# Mutating a nanobody against a ureidoglycine aminohydrolase cupin protein

The target, an (S)-ureidoglycine aminohydrolase cupin domain-containing protein from Gammaproteobacteria: MMLKLNTPITLDQLDSWGTVVDLGSTIVEGDANAYGKFTLGTPDQPSSGGYFGVTKSIFRMTYPFSEQATVVKGQVTLTNEDTGEKWTFKEGDSWIVEKGTKVLWQVDTDYFIKHYFSAN

The starting nanobody: QVQLAESGGGLVQPGGSLRLSCSASGGDHYIYKNGWYRQAPGKQRELVASIVFGWSVTTNYADSVKGRFTISRDNVEKRVYLEMNNLKPEDTAVYYCNAKANGDEYWGQGTQVTVSS

Computed backbone of the complex, before any changes:
């Protein structure tokens, strides 16, 4: 299977996944409504990929997997809370984050969408 | 759309085990969250366990069942399970399967679990 990943994309093309609390995160600020659509596998498999969307918010998580992600829409500022390292990512920017990293997410725009690939 | 059906309830001795199963059919959207709820006579329905299949897999348990109950889901068979071990009389209730897909919530009819000598 080969899939061309679409841009542009909006939240109404994704399914509601509740909030980031449902996904194991802690909300600091905002509603943090979560959205998604799998592009490869599901998160119970050794690896998976998908779109993840979220509304303007601040939340914390500890990564349960290693991830490569690319920003599709909007802007996010991520702080590695283990090291203090902080970066702002906008459309077309990418990151890698290792399993176990404690990250503070600051969604800077009204909504944010990434495509991710994760490995356990 | 989504239709849920529970099975596996029954009468069991204290300290015993049961496995509840919930089958799902229909629906146009991926079920991102499942839960098991229970309601004893004269009490409000309470969350027992939940499992979320979103960006990651996340489980939650009521304090009263932690270490004794395990929620799981088989994505191929479209079934959700609740493994209940070391059952106590206070676990006696009707157990309901729950599912959420794209903002909609669905419930099963319930299955009775009775823990008695």
């Amino acid at each position: 299977m080969m899939l061309k990943l679409n841009t542009p994309i909006t939240l109404d093309q994704l399914d509601s996944w509740g909030t980031v609390v449902d996904l194991g995160s802690t909300i600091v600020e905002g509603d943090a409504n979560a959205y998604g659509k799998f592009t490869l596998g599901t998160p119970d498999q050794p690896s998976s990929g998908g779109y993840f969307g979220v509304t303007k918010s601040i939340f914390r998580m500890t990564y349960p997997f290693s991830e490569q992600a690319t920003v599709v829409k909007g802007q996010v500022t991520l702080t590695n809370e283990d090291t203090g390292e902080k970066w702002t990512f906008k459309e077309g920017d990418s990151w890698i984050v290792e399993k176990g990293t404690k990250v503070l997410w600051q969604v800077d725009t009204d909504y944010f969408i990434k495509h991710y690939f994760s490995a356990n | 759309q989504v239709q849920l059906a529970e099975s596996g309830g029954g009468l069991v001795q204290p300290g015993g085990s049961l496995r509840l199963s919930c089958s799902a059919s229909g629906g146009d959207h991926y079920i991102y969250k499942n839960g098991w709820y229970r309601q004893a006579p004269g009490k409000q329905r309470e969350l027992v366990a939940s499992i979320v299949f979103g960006w990651s897999v996340t489980t939650n348990y009521a304090d009263s069942v932690k270490g004794r109950f395990t929620i799981s889901r088989d994505n191929v068979e479209k079934r959700v399970y609740l493994e209940m071990n070391n059952l106590k009389p206070e676990d006696t209730a009707v157990y309901y399967c729950n599912a959420k897909a794209n903002g909609d919530e669905y419930w099963g009819q319930g299955t009775q679990v009775t823990v008695s000598s």

The site spans the target's D15–G18 strand, helical D22 and L23, loops around P43 and F65, and strands carrying aromatic F38, F52 and Y116 and polar E67, K114 and S118. Numbering is sequential along each chain, not by antibody convention. Each mutation's effect is inferred from modelling, so structures and outcomes alike are computed, not measured.

## Y32->L + V52->I + F53->L + G54->E

In CDR1, Y32 lies along target S16, W17 and G18. In CDR2, V52 meets target D22, F53 covers P43 and D44, and G54 grazes a hydrophobic patch around W17 and L23. For this variant, predicted affinity falls sharply relative to the start.

L32 loses target S16 and G18, and hydrogen bonds to D15 and S16 disappear elsewhere. E54 brings a charge against the hydrophobic patch, plausibly adding to the cost.

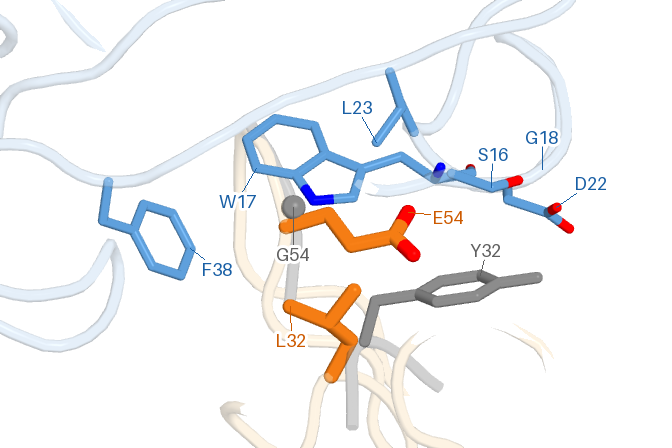
G54->E and Y32->L near target W17, L23 and F38, with old side chains gray, new ones orange and target residues blue. Dashes in these pictures mark polar contacts in a single prediction; only those that persist from model to model count as bonds in the text.

## H29->Y

H29 in CDR1 hydrogen-bonds to target D15. The variant's modelled binding underperforms the start, still the best design so far. Y29 only brushes D15, and binder W55 loses target Y116. The larger ring probably cannot reproduce histidine's bonding geometry.

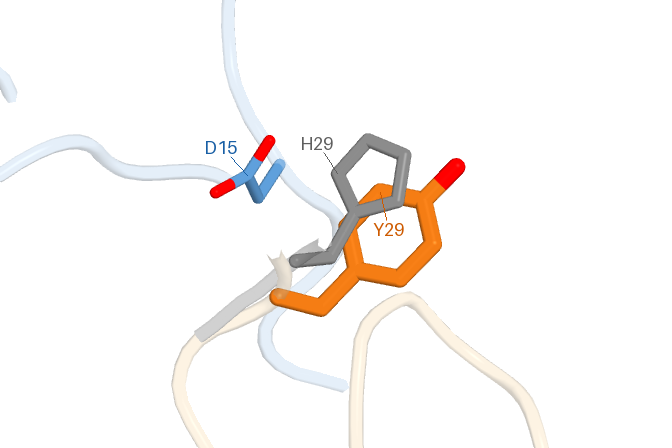
H29->Y beside target D15.

## Y30->T + Y32->D + G54->S + G103->Y

Y30 in CDR1 rests on target F38 and T42, and Y32 on the S16–G18 strand. Binder G54 skims the hydrophobic patch, and G103 in CDR3 skims target S16. These mutations are predicted to make the binder far inferior to the start.

T30 has no stable partner, D32 and S54 meet only target W17, and Y103 reaches S16. Stripping both rings from CDR1 is a likely, though not isolated, cause.

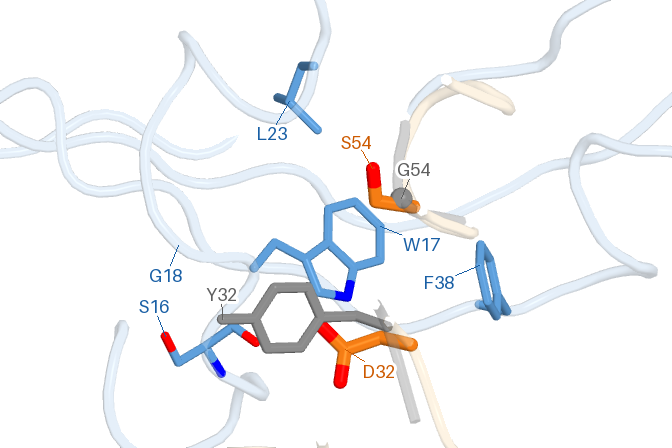
G54->S and Y32->D near target S16, W17, G18 and L23.

## T58->V

T58 in CDR2 hydrogen-bonds to the backbone of target L23. With valine, computed affinity rises above the start, making this the best design so far.

V58 settles against target L23 and G24, while binder Y30 slips off T42. Valine is nearly threonine's shape, which suggests that nonpolar contact is worth more here than the hydroxyl's bond.

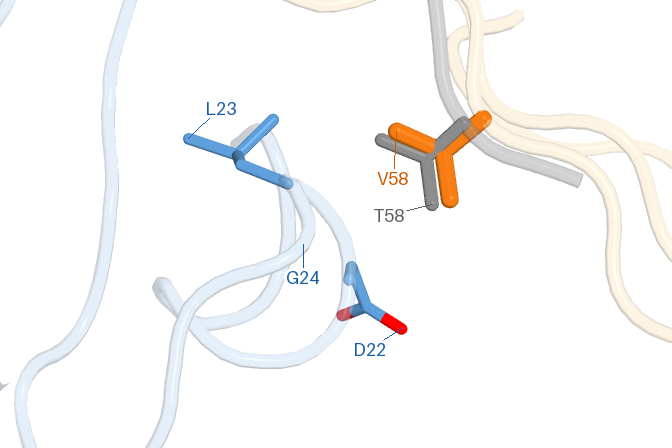
T58->V beside target D22, L23 and G24.

## K33->P

K33 in CDR1 forms a salt bridge with target D22. This variant's predicted binding badly underperforms the best design so far. It cannot be placed reliably on the target, but proline removes the charge and restricts the backbone, and either could be responsible.

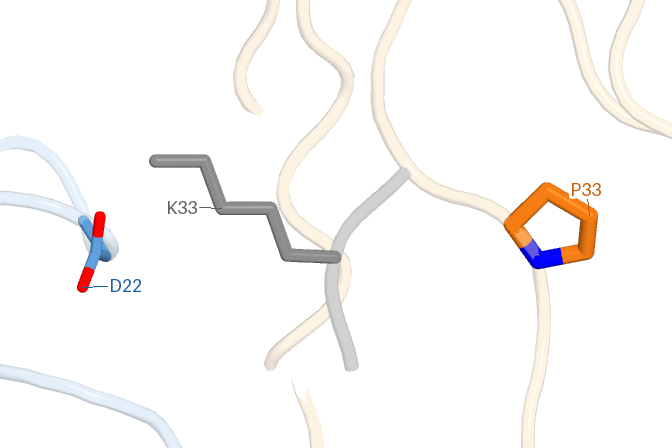
K33->P, laid onto the earlier design's pose, beside target D22.

## V52->I

Binder V52 sits against target D22. Isoleucine is expected to make the binder inferior to the best design so far. I52 touches the same residue, so the contacts do not explain the loss.

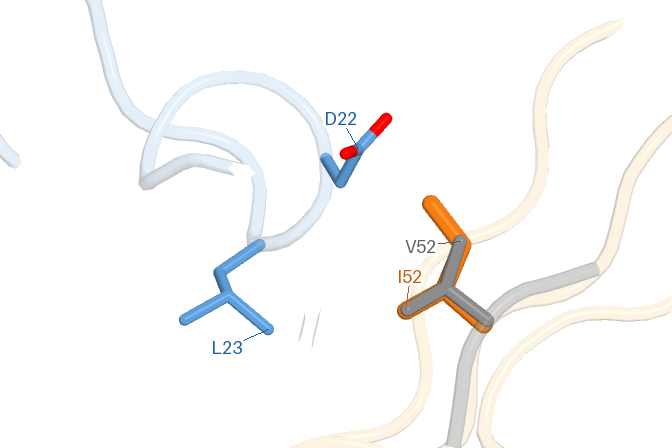
V52->I beside target D22 and L23.

## V52->H + G54->M + W55->L + N102->H

Binder V52 touches target D22, and G54 skims the hydrophobic patch. W55 in CDR2 nestles among target L23, F52, M61, F65 and Y116 and bonds to the L23 backbone, while N102 in CDR3 bonds to the S16 backbone. Predicted affinity falls far below the best design so far.

H52 gains a bond to the target's D22 backbone, but both earlier bonds vanish. M54 presses on target W17, D22 and L23, and binder V58 loses L23, possibly because methionine crowds the loop.

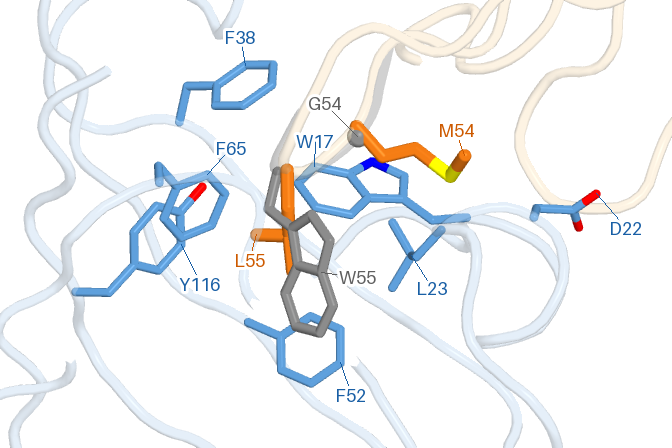
W55->L and G54->M among target W17, L23, F52, F65 and Y116.

## G103->Y

Binder G103 hardly reaches target S16. The variant's modelled binding outperforms the best design so far, and the mutation is kept alongside T58->V.

Y103 lies against target S16 and hydrogen-bonds to Y35, apparently extending the interface without disturbing it. The same mutation appeared in an earlier losing design, where its companions probably masked the benefit.

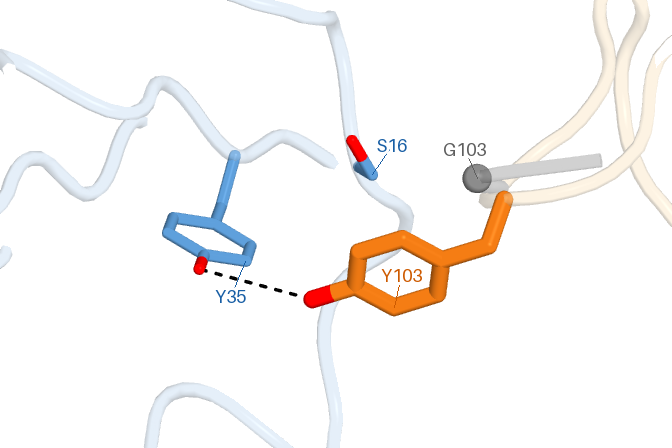
G103->Y beside target S16 and Y35.

## W55->Q

Binder W55 contacts target L23, F52, M61, F65 and Y116. Glutamine is predicted to leave the binder on par with the best design so far, so tryptophan stays.

Q55 retains target F65 and Y116 and hydrogen-bonds to E67 and K114. This pocket offers both aromatic and charged partners, and the polar bonds seem to repay the lost hydrophobic contact.

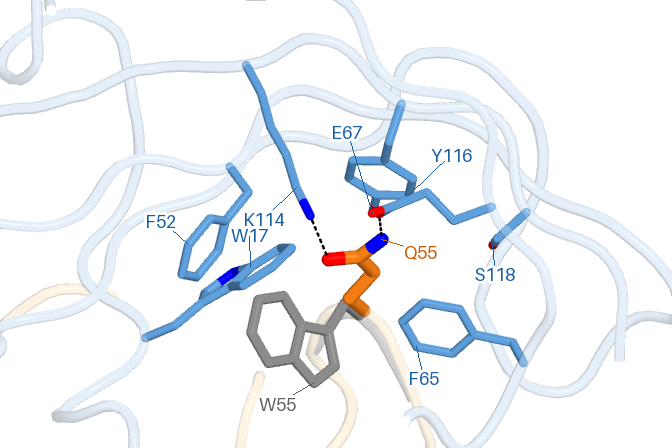
W55->Q among target F52, F65, E67, K114 and Y116.

## H29->G + V52->T + F53->Y + W55->R

Binder H29 bonds to target D15, V52 meets D22, F53 covers P43 and D44, and W55 fills the pocket. Computed affinity falls relative to the best design so far.

G29 loses target D15, T52 adds a bond to the D22 backbone, and Y53 keeps the same partners. R55 forms a salt bridge with target E67 but approaches K114. That repulsion and the missing D15 bond may outweigh the gains.

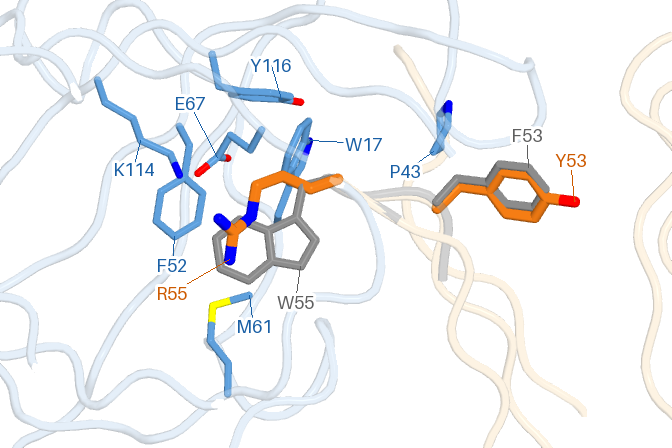
W55->R and F53->Y near target P43, F52, E67 and K114.

## Y30->F

Binder Y30 leans on target F38. The variant's predicted binding parallels the best design so far, and the mutation is not kept. F30 holds target F38 and adds T42, suggesting that the hydroxyl is dispensable.

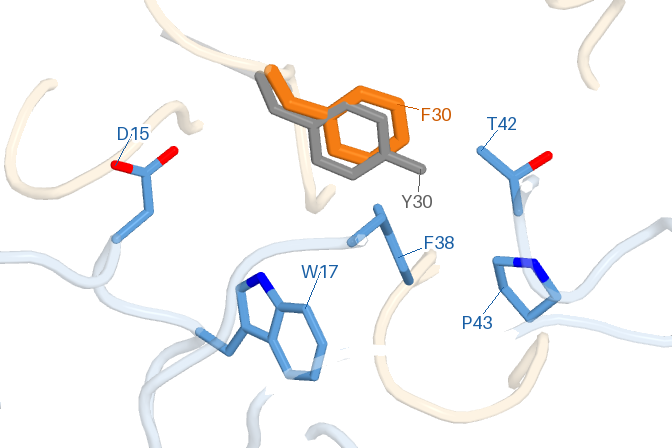
Y30->F near target D15, F38 and T42.

## Y30->F + V52->R + G54->F + S56->L

Binder Y30 touches target F38, V52 meets D22, G54 skims the hydrophobic patch, and S56 in CDR2 rests on P64 and F65. The mutations are expected to make the binder far inferior to the best design so far.

No trustworthy placement emerges. Since Y30->F alone is tolerated, the added bulk in CDR2 is the likelier cause.

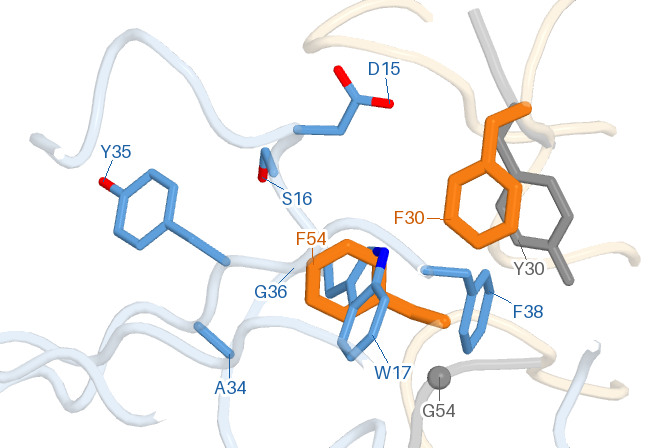
Y30->F and G54->F, laid onto the earlier design's pose, near target W17, Y35 and F38.

## Y32->W + G54->A + W55->Q + V57->I

Binder Y32 lines the target's S16–G18 strand, G54 grazes the hydrophobic patch, W55 occupies the pocket, and V57 in CDR2 meets target P43 and D44. Predicted affinity rises, and this becomes the best design so far.

W32 keeps the strand, bonds to the target's S16 backbone and reaches D22. A54 sets a methyl against W17 and L23, Q55 bonds to E67, K114 and S118, and I57 keeps valine's partners. The broader ring and snug methyl plausibly help, but no single mutation can take the credit.

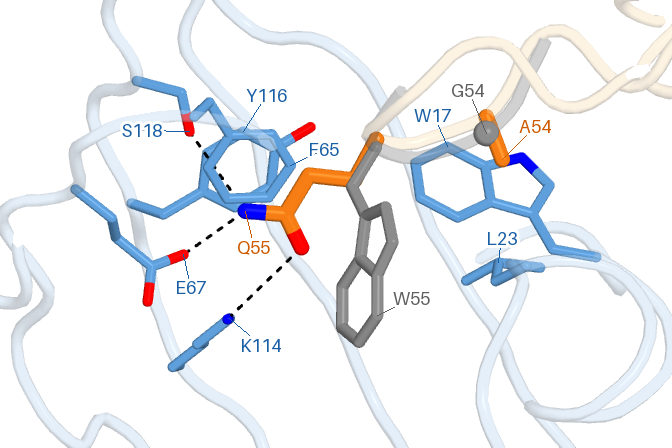
W55->Q and G54->A among target W17, L23, E67, K114 and S118.

## F53->I + V58->T + N102->R + Y103->F

Binder F53 covers target P43 and D44, and V58 covers L23 and G24. N102 and Y103 bond to the target's S16 backbone and Y35, respectively. The variant's modelled binding underperforms the best design so far.

Both bonds go, T58 makes only glancing contact, and target D44 loses both I53 and a hydrogen bond from framework N75. Several small losses probably add up.

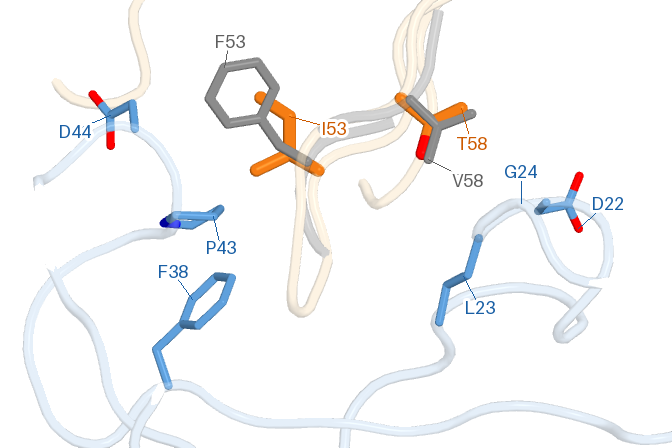
F53->I and V58->T near target L23, G24, P43 and D44.

## Q55->E

Binder Q55 bonds to target E67, K114 and S118. Glutamate is predicted to put the binder on par with the best design so far, so glutamine stays. E55 forms a salt bridge with target K114 but sits near E67, and attraction and repulsion may roughly cancel.

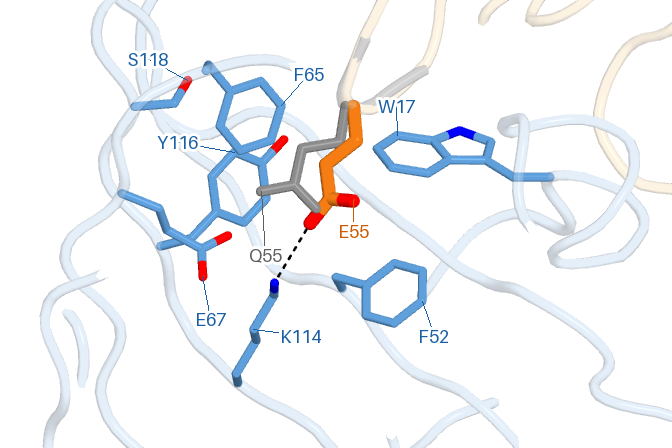
Q55->E among target F65, E67, K114 and S118.

## H29->Q + W32->L + S56->D + I57->V

Binder H29 now only brushes target D15, W32 spans S16–G18 and D22, S56 touches F65, and I57 meets P43 and D44. Computed affinity falls steeply relative to the best design so far.

D56 and V57 keep their loop contacts, but Q29 has no stable partner, L32 loses target S16 and G18, and binder K33 loses its salt bridge. Removing the ring at 32 is again a plausible cause, though never tested alone.

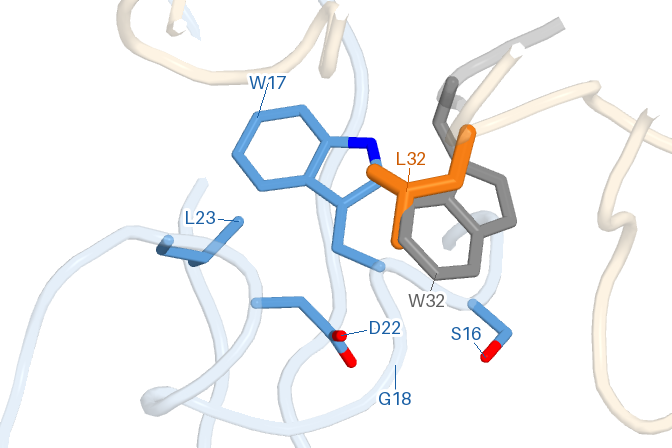
W32->L beside target S16, W17, G18 and D22.

## What this target wants

The overall best design carries Y32->W + G54->A + W55->Q + V57->I + T58->V + G103->Y. Its interface is confidently modelled, and it is predicted to bind far better than the start.

Its sequence: QVQLAESGGGLVQPGGSLRLSCSASGGDHYIWKNGWYRQAPGKQRELVASIVFAQSIVTNYADSVKGRFTISRDNVEKRVYLEMNNLKPEDTAVYYCNAKANYDEYWGQGTQVTVSS

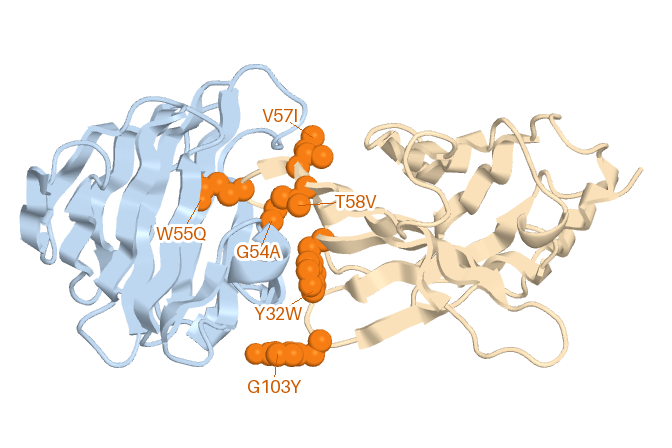
The final complex, with the target pale blue, the binder pale orange and side chains that differ from the start as orange spheres.

The predictions favor aromatic binder residues around the target's S16–G18 strand: tryptophan at 32, tyrosine at 103 reaching target Y35, and tyrosine or phenylalanine at 30 against target F38. They also favor keeping binder K33 paired with target D22, and N102 bonded to the S16 backbone.

In CDR2, they favor valine at 52 and 58, with a ring at 53 and a branched hydrophobic residue at 57 over target P43 and D44. Position 54 appears to want glycine or alanine, although larger residues appear only in combinations. Position 55 accepts tryptophan, glutamine or glutamate, and charge brings no evident gain between target E67 and K114.

Single mutations argue against tyrosine at 29, proline at 33 and isoleucine at 52. Combined ones argue, less directly, against removing the CDR1 rings or crowding CDR2 with bulky side chains.